# Shaping a nanobody against a YlxR domain-containing protein

Target, a YlxR domain-containing protein from Bacillota (possibly a single domain of it): MKVKKIPQRSCIGCGTKKDKKDLIRIVRTPDGDIVLDRTGKKAGRGAYVCDDPSCIQKAFASKSLERAFDIPVSKECKDALLEELKKS

Starting nanobody, numbered sequentially along the chain: EVQLVESGGGLVQPGGSLTLSCAASGFTDDDYEMAWYRQAPGKKRELVAYITSDGITDYMKSVKGRFTISRDNAKNSVYLQMNSLRAEDTAVYYCAARDLLTTRDYWGQGTLVTVSS

Computed backbone of the complex, before any changes:
Amino acid sequence: MKVKKIPQRSCIGCGTKKDKKDLIRIVRTPDGDIVLDRTGKKAGRGAYVCDDPSCIQKAFASKSLERAFDIPVSKECKDALLEELKKS
Amino acid sequence: EVQLVESGGGLVQPGGSLTLSCAASGFTDDDYEMAWYRQAPGKKRELVAYITSDGITDYMKSVKGRFTISRDNAKNSVYLQMNSLRAEDTAVYYCAARDLLTTRDYWGQGTLVTVSS
Repeated sequence: MKVKKIPQRSCIGCGTKKDKKDLIRIVRTPDGDIVLDRTGKKAGRGAYVCDDPSCIQKAFASKSLERAFDIPVSKECKDALLEELKKS
Repeated sequence: EVQLVESGGGLVQPGGSLTLSCAASGFTDDDYEMAWYRQAPGKKRELVAYITSDGITDYMKSVKGRFTISRDNAKNSVYLQMNSLRAEDTAVYYCAARDLLTTRDYWGQGTLVTVSS
């Protein structure tokens, strides 16, 4: 019997569970870079957020990125992530 | 319920090789990421290598070309092959797993690797 499991993730801003492909991936590389990954091909540990600027801003306010990646996240990094998210 | 058990640490001479193993139990599927971290005395814990649930890998610069992370999903295990070891690689190595739905991290107790003459 075949059971197809559709991968889901929780938005780190609002907590809503969605299919992985319906969320925007944020990735931490082993060298400590934190970037958006719209392709799904960027290597690194991932965290996911709704495609909604309010969700990533909620994640910033709650320190969700720092918890997800176990490193400090600079204001410059947060500004760049927000700007990149808005381009779509 | 989720447990990670590291093994394979020890004393090795510079230029030598060592394989670390980590067995994960308590996960109900393979939808989790695995990583190795290390922490030397007086230093911050640093991410050494990681492997995604679908086998994508990356490494910190200082170990790239010397270390290889691999994963056996049938055994719920991750391995770190360490070659050409240097004194700077001396650290406690931690296995970590991330539940991809909840983003919860699980950690092993660590295994000591000492590279010394």

Every structure and binding outcome described here is a computed prediction, and none has been measured.

## CDR1 and CDR3 beside target R9

The first round applies D31M/L100Y to the starting design. In the binder's CDR1, D31 forms a salt bridge with target R9, while L100 in CDR3 rests against the same arginine and hydrogen-bonds to it through the backbone. With D31M/L100Y, the binder is predicted to bind less readily. No reliable pose emerges, so the lost salt bridge is only one possible cause. The starting design remains the parent, meaning the best design so far, on which each round builds.

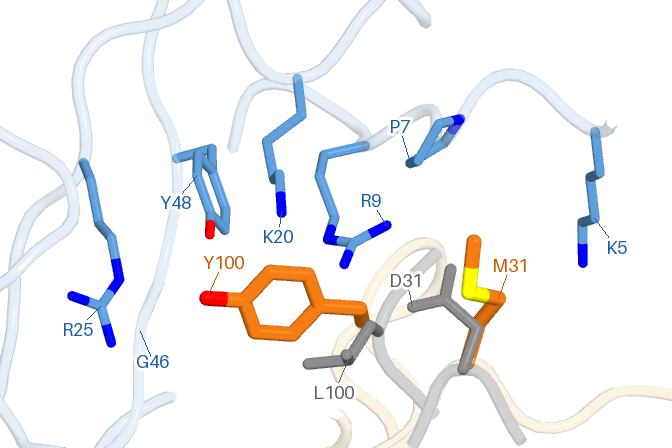
D31M/L100Y laid onto the parent's pose, with old side chains gray, new ones orange, and target residues including R9, R25 and Y48 blue. These views use one predicted model apiece and draw its polar contacts as dashes; the discussion ignores those that don't recur across predictions.

Next comes L101Y. Binder L101 lies against target Q8, R9 and K17, and its backbone hydrogen-bonds to target S10. The variant is predicted to bind about as well as the parent, which is retained. Tyrosine keeps all these partners except R9, suggesting that the site tolerates a larger side chain without rewarding it.

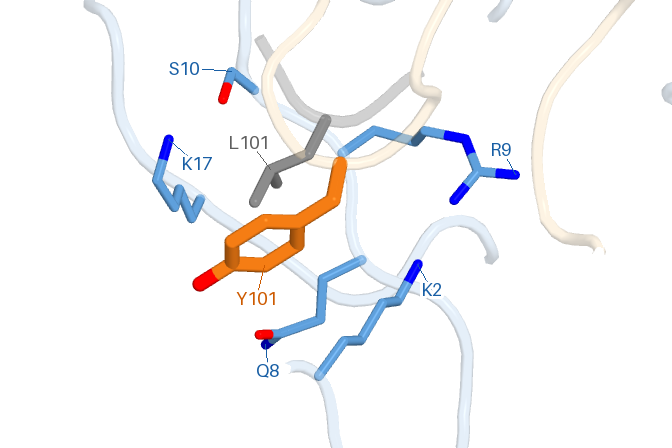
L101Y beside target Q8, R9, S10 and K17.

## Around target G44 and R45

The replacement Y50I alters a CDR2 tyrosine that touches target P30, A43 and G44 and hydrogen-bonds to the backbone of the latter two. The predicted outcome is a large gain of affinity, and this variant becomes the parent.

Isoleucine gives up those hydrogen bonds and sits against target P30, G44 and R45. Elsewhere, binder E33 gains a salt bridge with target R25 and a hydrogen bond to the target G46 backbone, and binder A35 meets target R45, although L100 loses its bond to target R9. The smaller, branched side chain probably lets the surrounding surfaces fit together better.

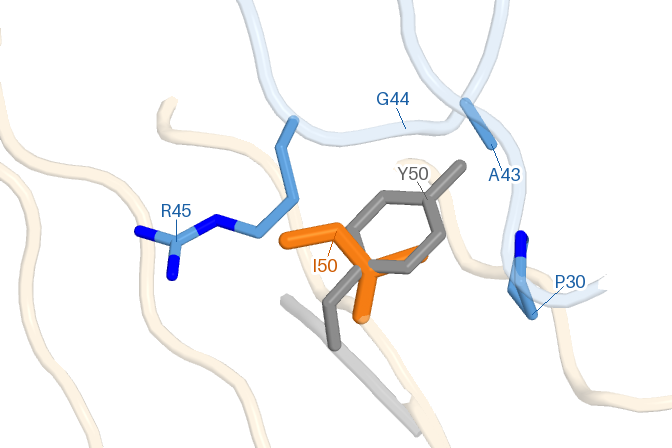
Y50I among target P30, A43, G44 and R45.

R98S removes a CDR3 arginine that hydrogen-bonds to the backbone of target G46 and A68 and leans on A68, but also sits near the like charge of target R45. Modelled against the target, the variant shows a loss in affinity and is set aside. Serine hydrogen-bonds to target R45, yet binder A35 and L47 lose contact with that arginine, and I50 with target P30. Relieving repulsion apparently does not make up for the poorer packing around so small a residue.

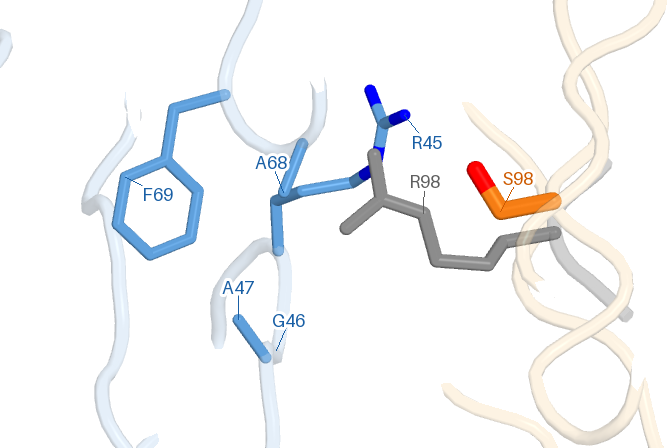
R98S near target R45, G46 and A68.

D105E lengthens the CDR3 acid that forms a salt bridge with target R45. If tested, it is expected to come out behind the parent, so aspartate stays. Glutamate keeps the bridge, but binder E33 loses its links to target R25, R45 and G46. In this parent, one extra methylene may be enough to disturb the neighboring charge network.

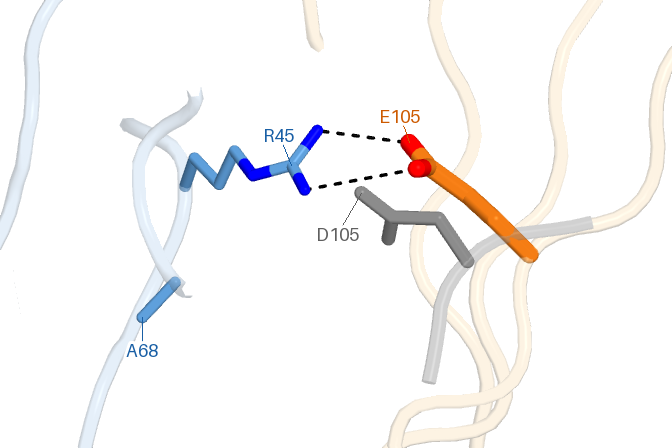
D105E with target R45 and A68.

## The flanks at target R9 and K41

D31T/L101N replaces the binder's salt-bridge partner for target R9, together with the leucine that covers target Q8, R9 and K17 and pairs its backbone with S10. Relative to the parent, predicted binding deteriorates sharply, and the pair is dropped. The variant cannot be placed with confidence. Losing a charge and a nonpolar surface could loosen this flank, but the two effects cannot be separated.

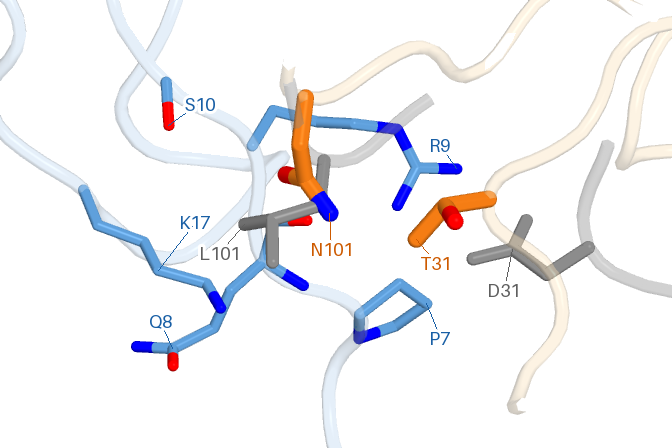
D31T/L101N near target Q8, R9, S10 and K17.

In CDR2, I56N puts an amide in place of an isoleucine that touches target K41 and A43. The binder is now predicted to bind more readily, and I56N joins Y50I in the parent. Asparagine still contacts target A43 and adds a hydrogen bond to the backbone of target K41. That bond, which a hydrocarbon side chain cannot make, is the likely source of the gain.

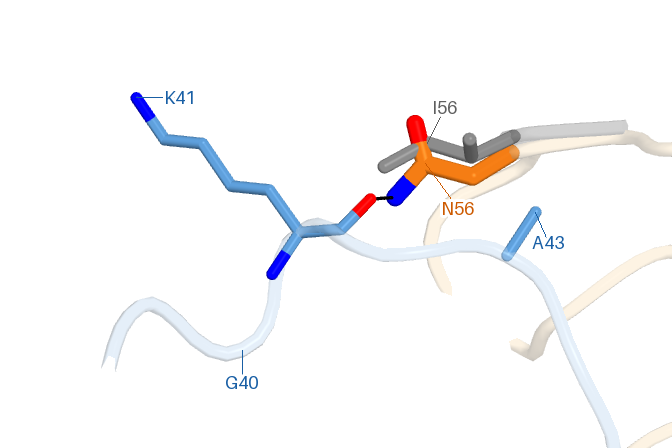
I56N beside target G40, K41 and A43.

## CDR3 between target R9 and R45

L100N/T103Q changes two CDR3 residues: L100 rests on target R9, while T103 only grazes target S10, I12, G46, A47 and A68. This variant is predicted to be a much weaker binder than the parent and is discarded. N100 stays against target R9 and Q103 remains marginal, while binder E33 and A35 stop packing against target R45. That loosening may matter, but neither replacement can be singled out.

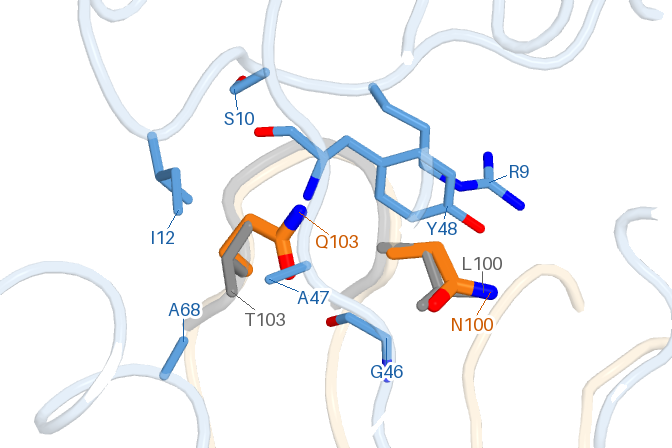
L100N/T103Q near target R9, S10, G46 and Y48.

R98W/T102L exchanges the binder arginine bonded to target G46 and A68, along with a threonine that just brushes target S10. The prediction is a loss of affinity, leaving the parent in place. Tryptophan lies against target R45, and leucine finds no lasting partner. Backbone pairing with target S10 shifts from binder L101 to L100, and binder D54 gains a salt bridge with target K20, while A35 and L47 part from target R45. These mixed changes do not clearly explain the result.

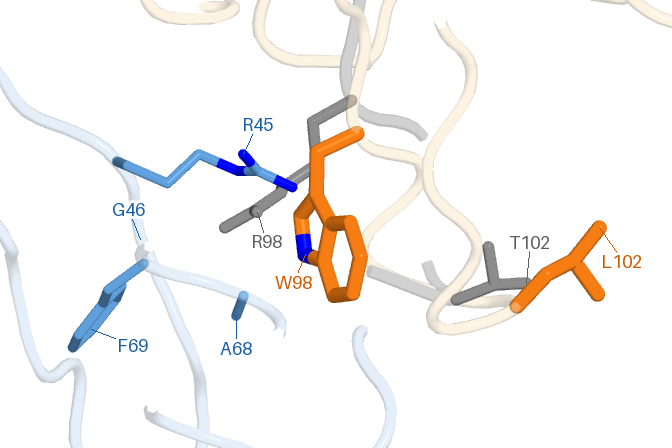
R98W/T102L near target R45, G46, A68 and F69.

A35E/L100Q makes two nonpolar binder residues polar: A35, which touches target R45, and L100, which touches target R9. Modelled against the target, it shows a large loss in affinity and is not kept. E35 forms a salt bridge with target R45 and Q100 hydrogen-bonds to target R9, but binder E33 loses its own bridge and packing with target R45. The new acid may compete with an existing one, though the glutamine could also contribute.

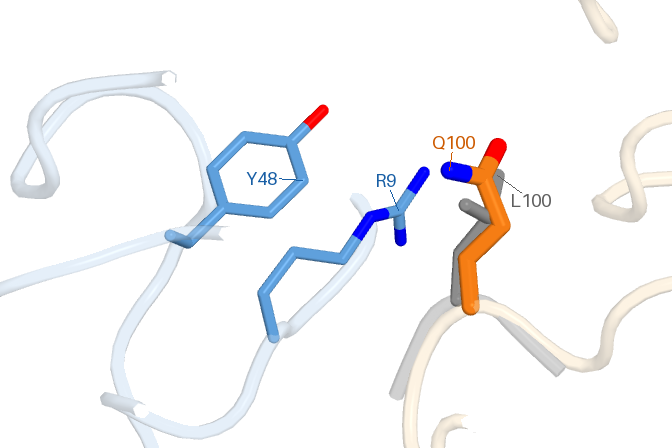
L100Q with target R9 and Y48.

R98F/L100N again replaces the binder arginine bonded to target G46 and A68, this time with the leucine on target R9. If tested, it is expected to come out ahead of the parent, and both replacements are carried forward.

Phenylalanine lies against target R45, offering an aromatic face where there was a like charge. N100 hydrogen-bonds to target R45 and the G46 backbone, touches target Y48, and takes over the backbone pairing with target S10 from binder L101. In L100N/T103Q the same asparagine stays on target R9, so its new role probably depends on its neighbors. The gain belongs to the pair.

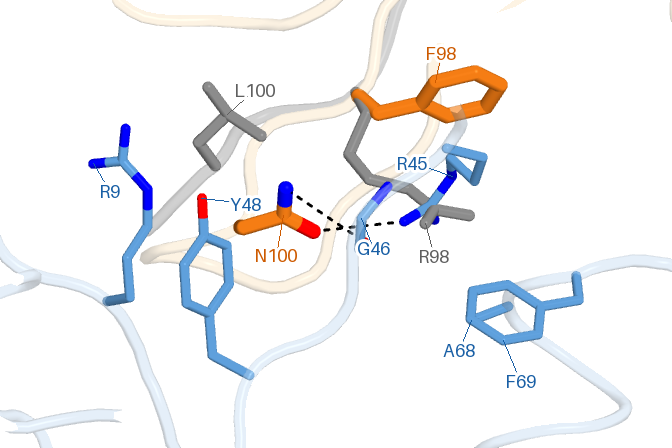
R98F/L100N among target R9, R45, G46 and Y48.

## The surface from target P30 to G46

I50Y/N100G restores tyrosine where binder I50 touches target P30, G44 and R45, and removes the N100 side chain that reaches target R45, G46 and Y48. Relative to the parent, computed binding deteriorates greatly, so neither replacement is adopted. Tyrosine misses target P30, and glycine keeps only the backbone pairing with target S10. Either loss could be responsible.

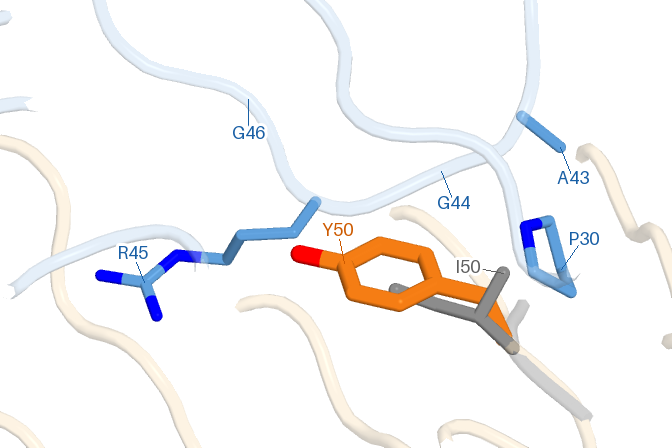
I50Y near target P30, G44 and R45.

E33Q neutralizes the CDR1 glutamate that bridges to target R25, lies against target R45 and hydrogen-bonds to the target G46 backbone. The binder is now predicted to bind far less readily, and E33 stays. There is no dependable pose to inspect. Because glutamine has nearly the same shape, the negative charge is probably what matters between these two arginines.

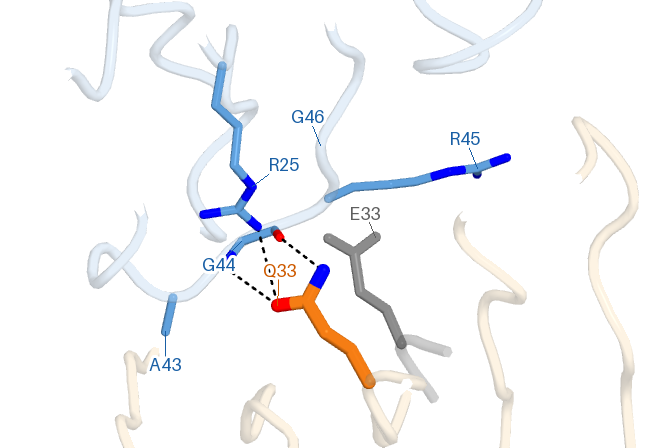
E33Q beside target R25, R45 and G46.

D58Y puts an aromatic ring in place of the CDR2 aspartate that touches target P30 and A43. The variant is predicted to be a far weaker binder than the parent and is rejected. Its placement on the target is uncertain. D58 has no salt bridge with the target to lose, so added bulk is a plausible cause, though unproven.

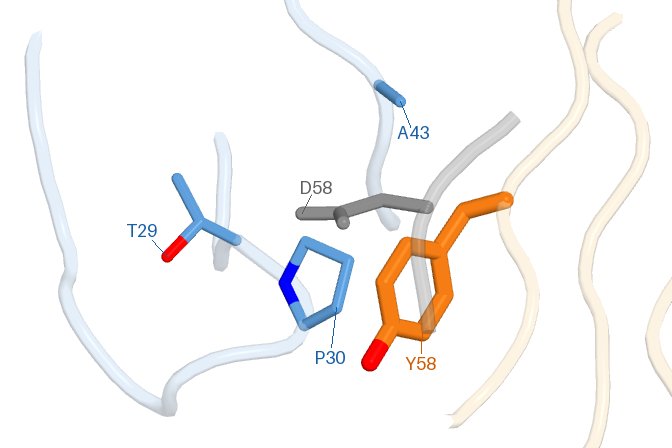
D58Y near target T29, P30 and A43.

I50Y now comes alone, replacing the binder isoleucine against target P30, G44 and R45. The predicted outcome is a loss of affinity, and isoleucine stays. Tyrosine again misses target P30, binder E33 no longer packs against target R45, and N56 loses its bond to target K41 and its contact with A43. The ring seems to hinder the fit of its neighbors. The loss is milder than with I50Y/N100G, implying that removing the N100 side chain has its own cost.

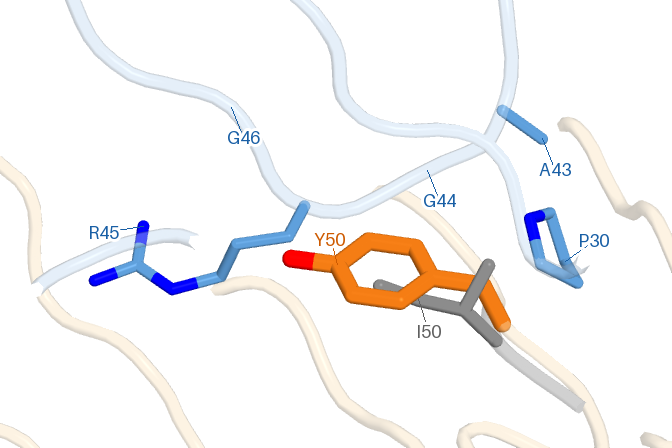
I50Y among target P30, A43, G44 and R45.

## The neighbors of target R45

D105E returns on the current parent, where binder D105 still forms its salt bridge with target R45. Modelled against the target, the variant shows essentially no change in affinity, and aspartate is retained. Glutamate makes the same bridge, and this time E33 keeps its contacts. The cost of a conservative replacement appears to depend on the residues around it.

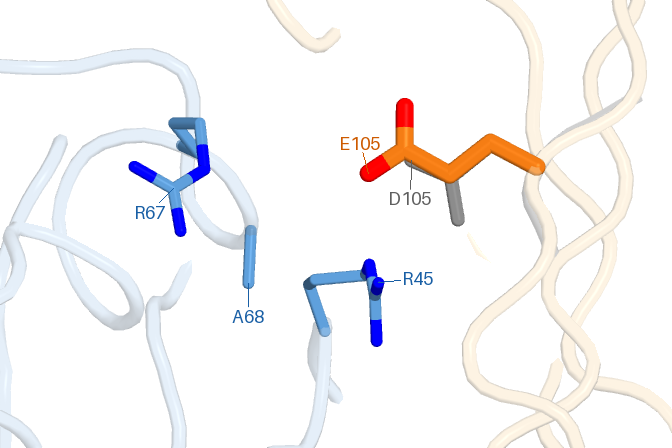
D105E beside target R45, R67 and A68.

F98G strips away the binder ring that lies against target R45. If tested, it is expected to fall far behind the parent, which keeps F98. Glycine makes no stable contact, and binder N100 loses its hydrogen bonds to target S10 and R45 and its contact with Y48. Phenylalanine therefore seems both to cover the arginine and to hold CDR3 in shape, whereas glycine may leave the loop too flexible.

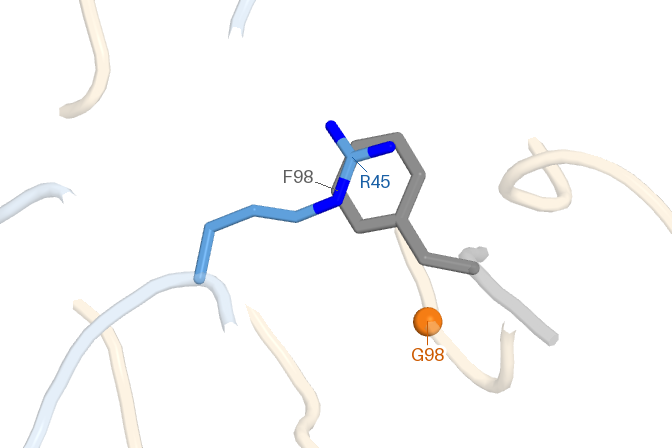
F98G with target R45.

E33W substitutes a large aromatic residue for the binder glutamate engaged with target R25, R45 and G46. Relative to the parent, predicted binding deteriorates severely, and the replacement is dropped. No trustworthy pose is found. Crowding may contribute, but the missing charge is the explanation that also fits E33Q.

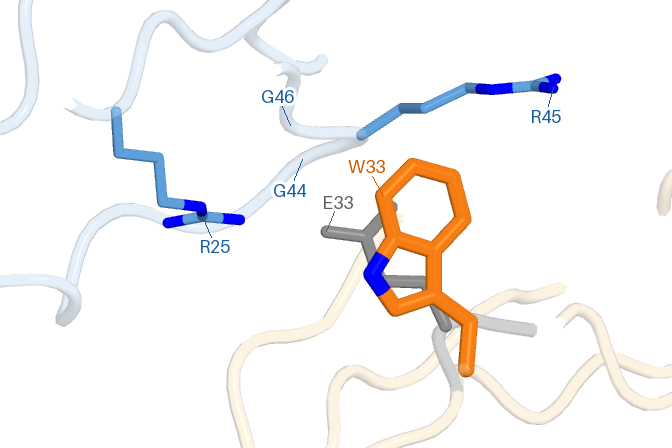
E33W near target R25, G44, R45 and G46.

D58Y/N100G changes the binder aspartate on target P30 and A43 and the asparagine that reaches target R45, G46 and Y48. The binder is predicted to bind much less readily, so the parent stands. Tyrosine adds a contact with target K42, but glycine retains only its backbone pairing with target S10. Binder E33, L47 and N56 also lose interactions with target R45, R28 and K41, respectively. D58Y alone already carries a large predicted loss, so glycine's share is unclear.

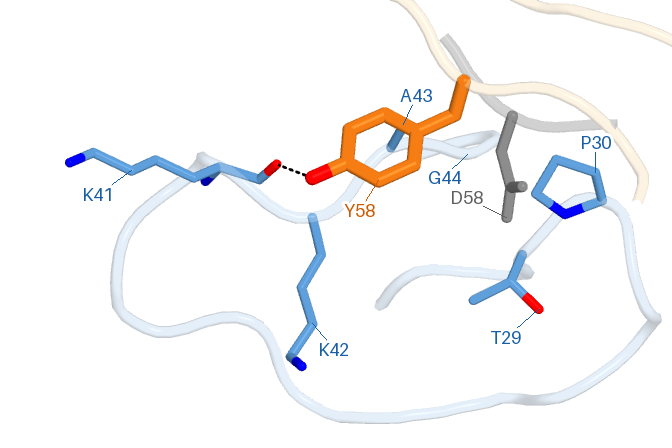
D58Y among target P30, K41, K42 and A43.

## The whole interface

The best design carries Y50I/I56N/R98F/L100N. It has a confidently modelled interface and is predicted to bind far better than the starting nanobody.

Final sequence: EVQLVESGGGLVQPGGSLTLSCAASGFTDDDYEMAWYRQAPGKKRELVAIITSDGNTDYMKSVKGRFTISRDNAKNSVYLQMNSLRAEDTAVYYCAAFDNLTTRDYWGQGTLVTVSS

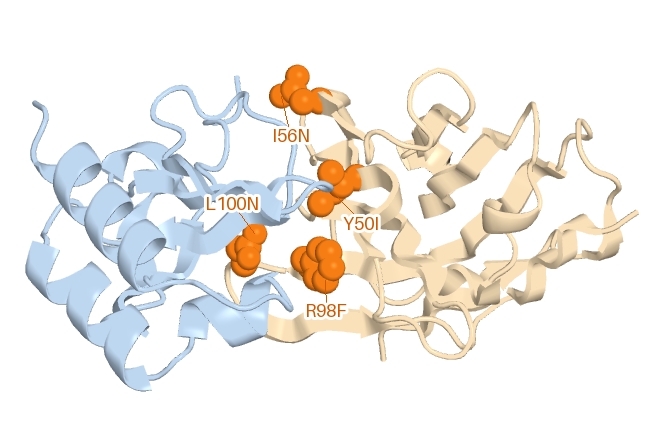
The final complex, with the target pale blue, the binder pale orange, and side chains that differ from the start as orange spheres.

The predictions favor a binder that surrounds target R45 with complementary chemistry: phenylalanine at 98 paired with asparagine at 100, an acid at 105, and glutamate at 33, which also bridges to target R25. In CDR2 they favor a compact hydrophobic isoleucine at 50, an amide at 56 that reaches the target K41 backbone, and the small aspartate at 58. At the edges, the favored design keeps binder D31 paired with target R9, binder R45 paired with target D70, and leucine at 101, where tyrosine does about as well.

The predictions disfavor neutral residues at 33, tyrosine at 50 or 58, very small residues at 98, and probably glycine at 100. They also caution against adding a hydrogen bond or salt bridge at the expense of neighboring contacts, especially those around target R45.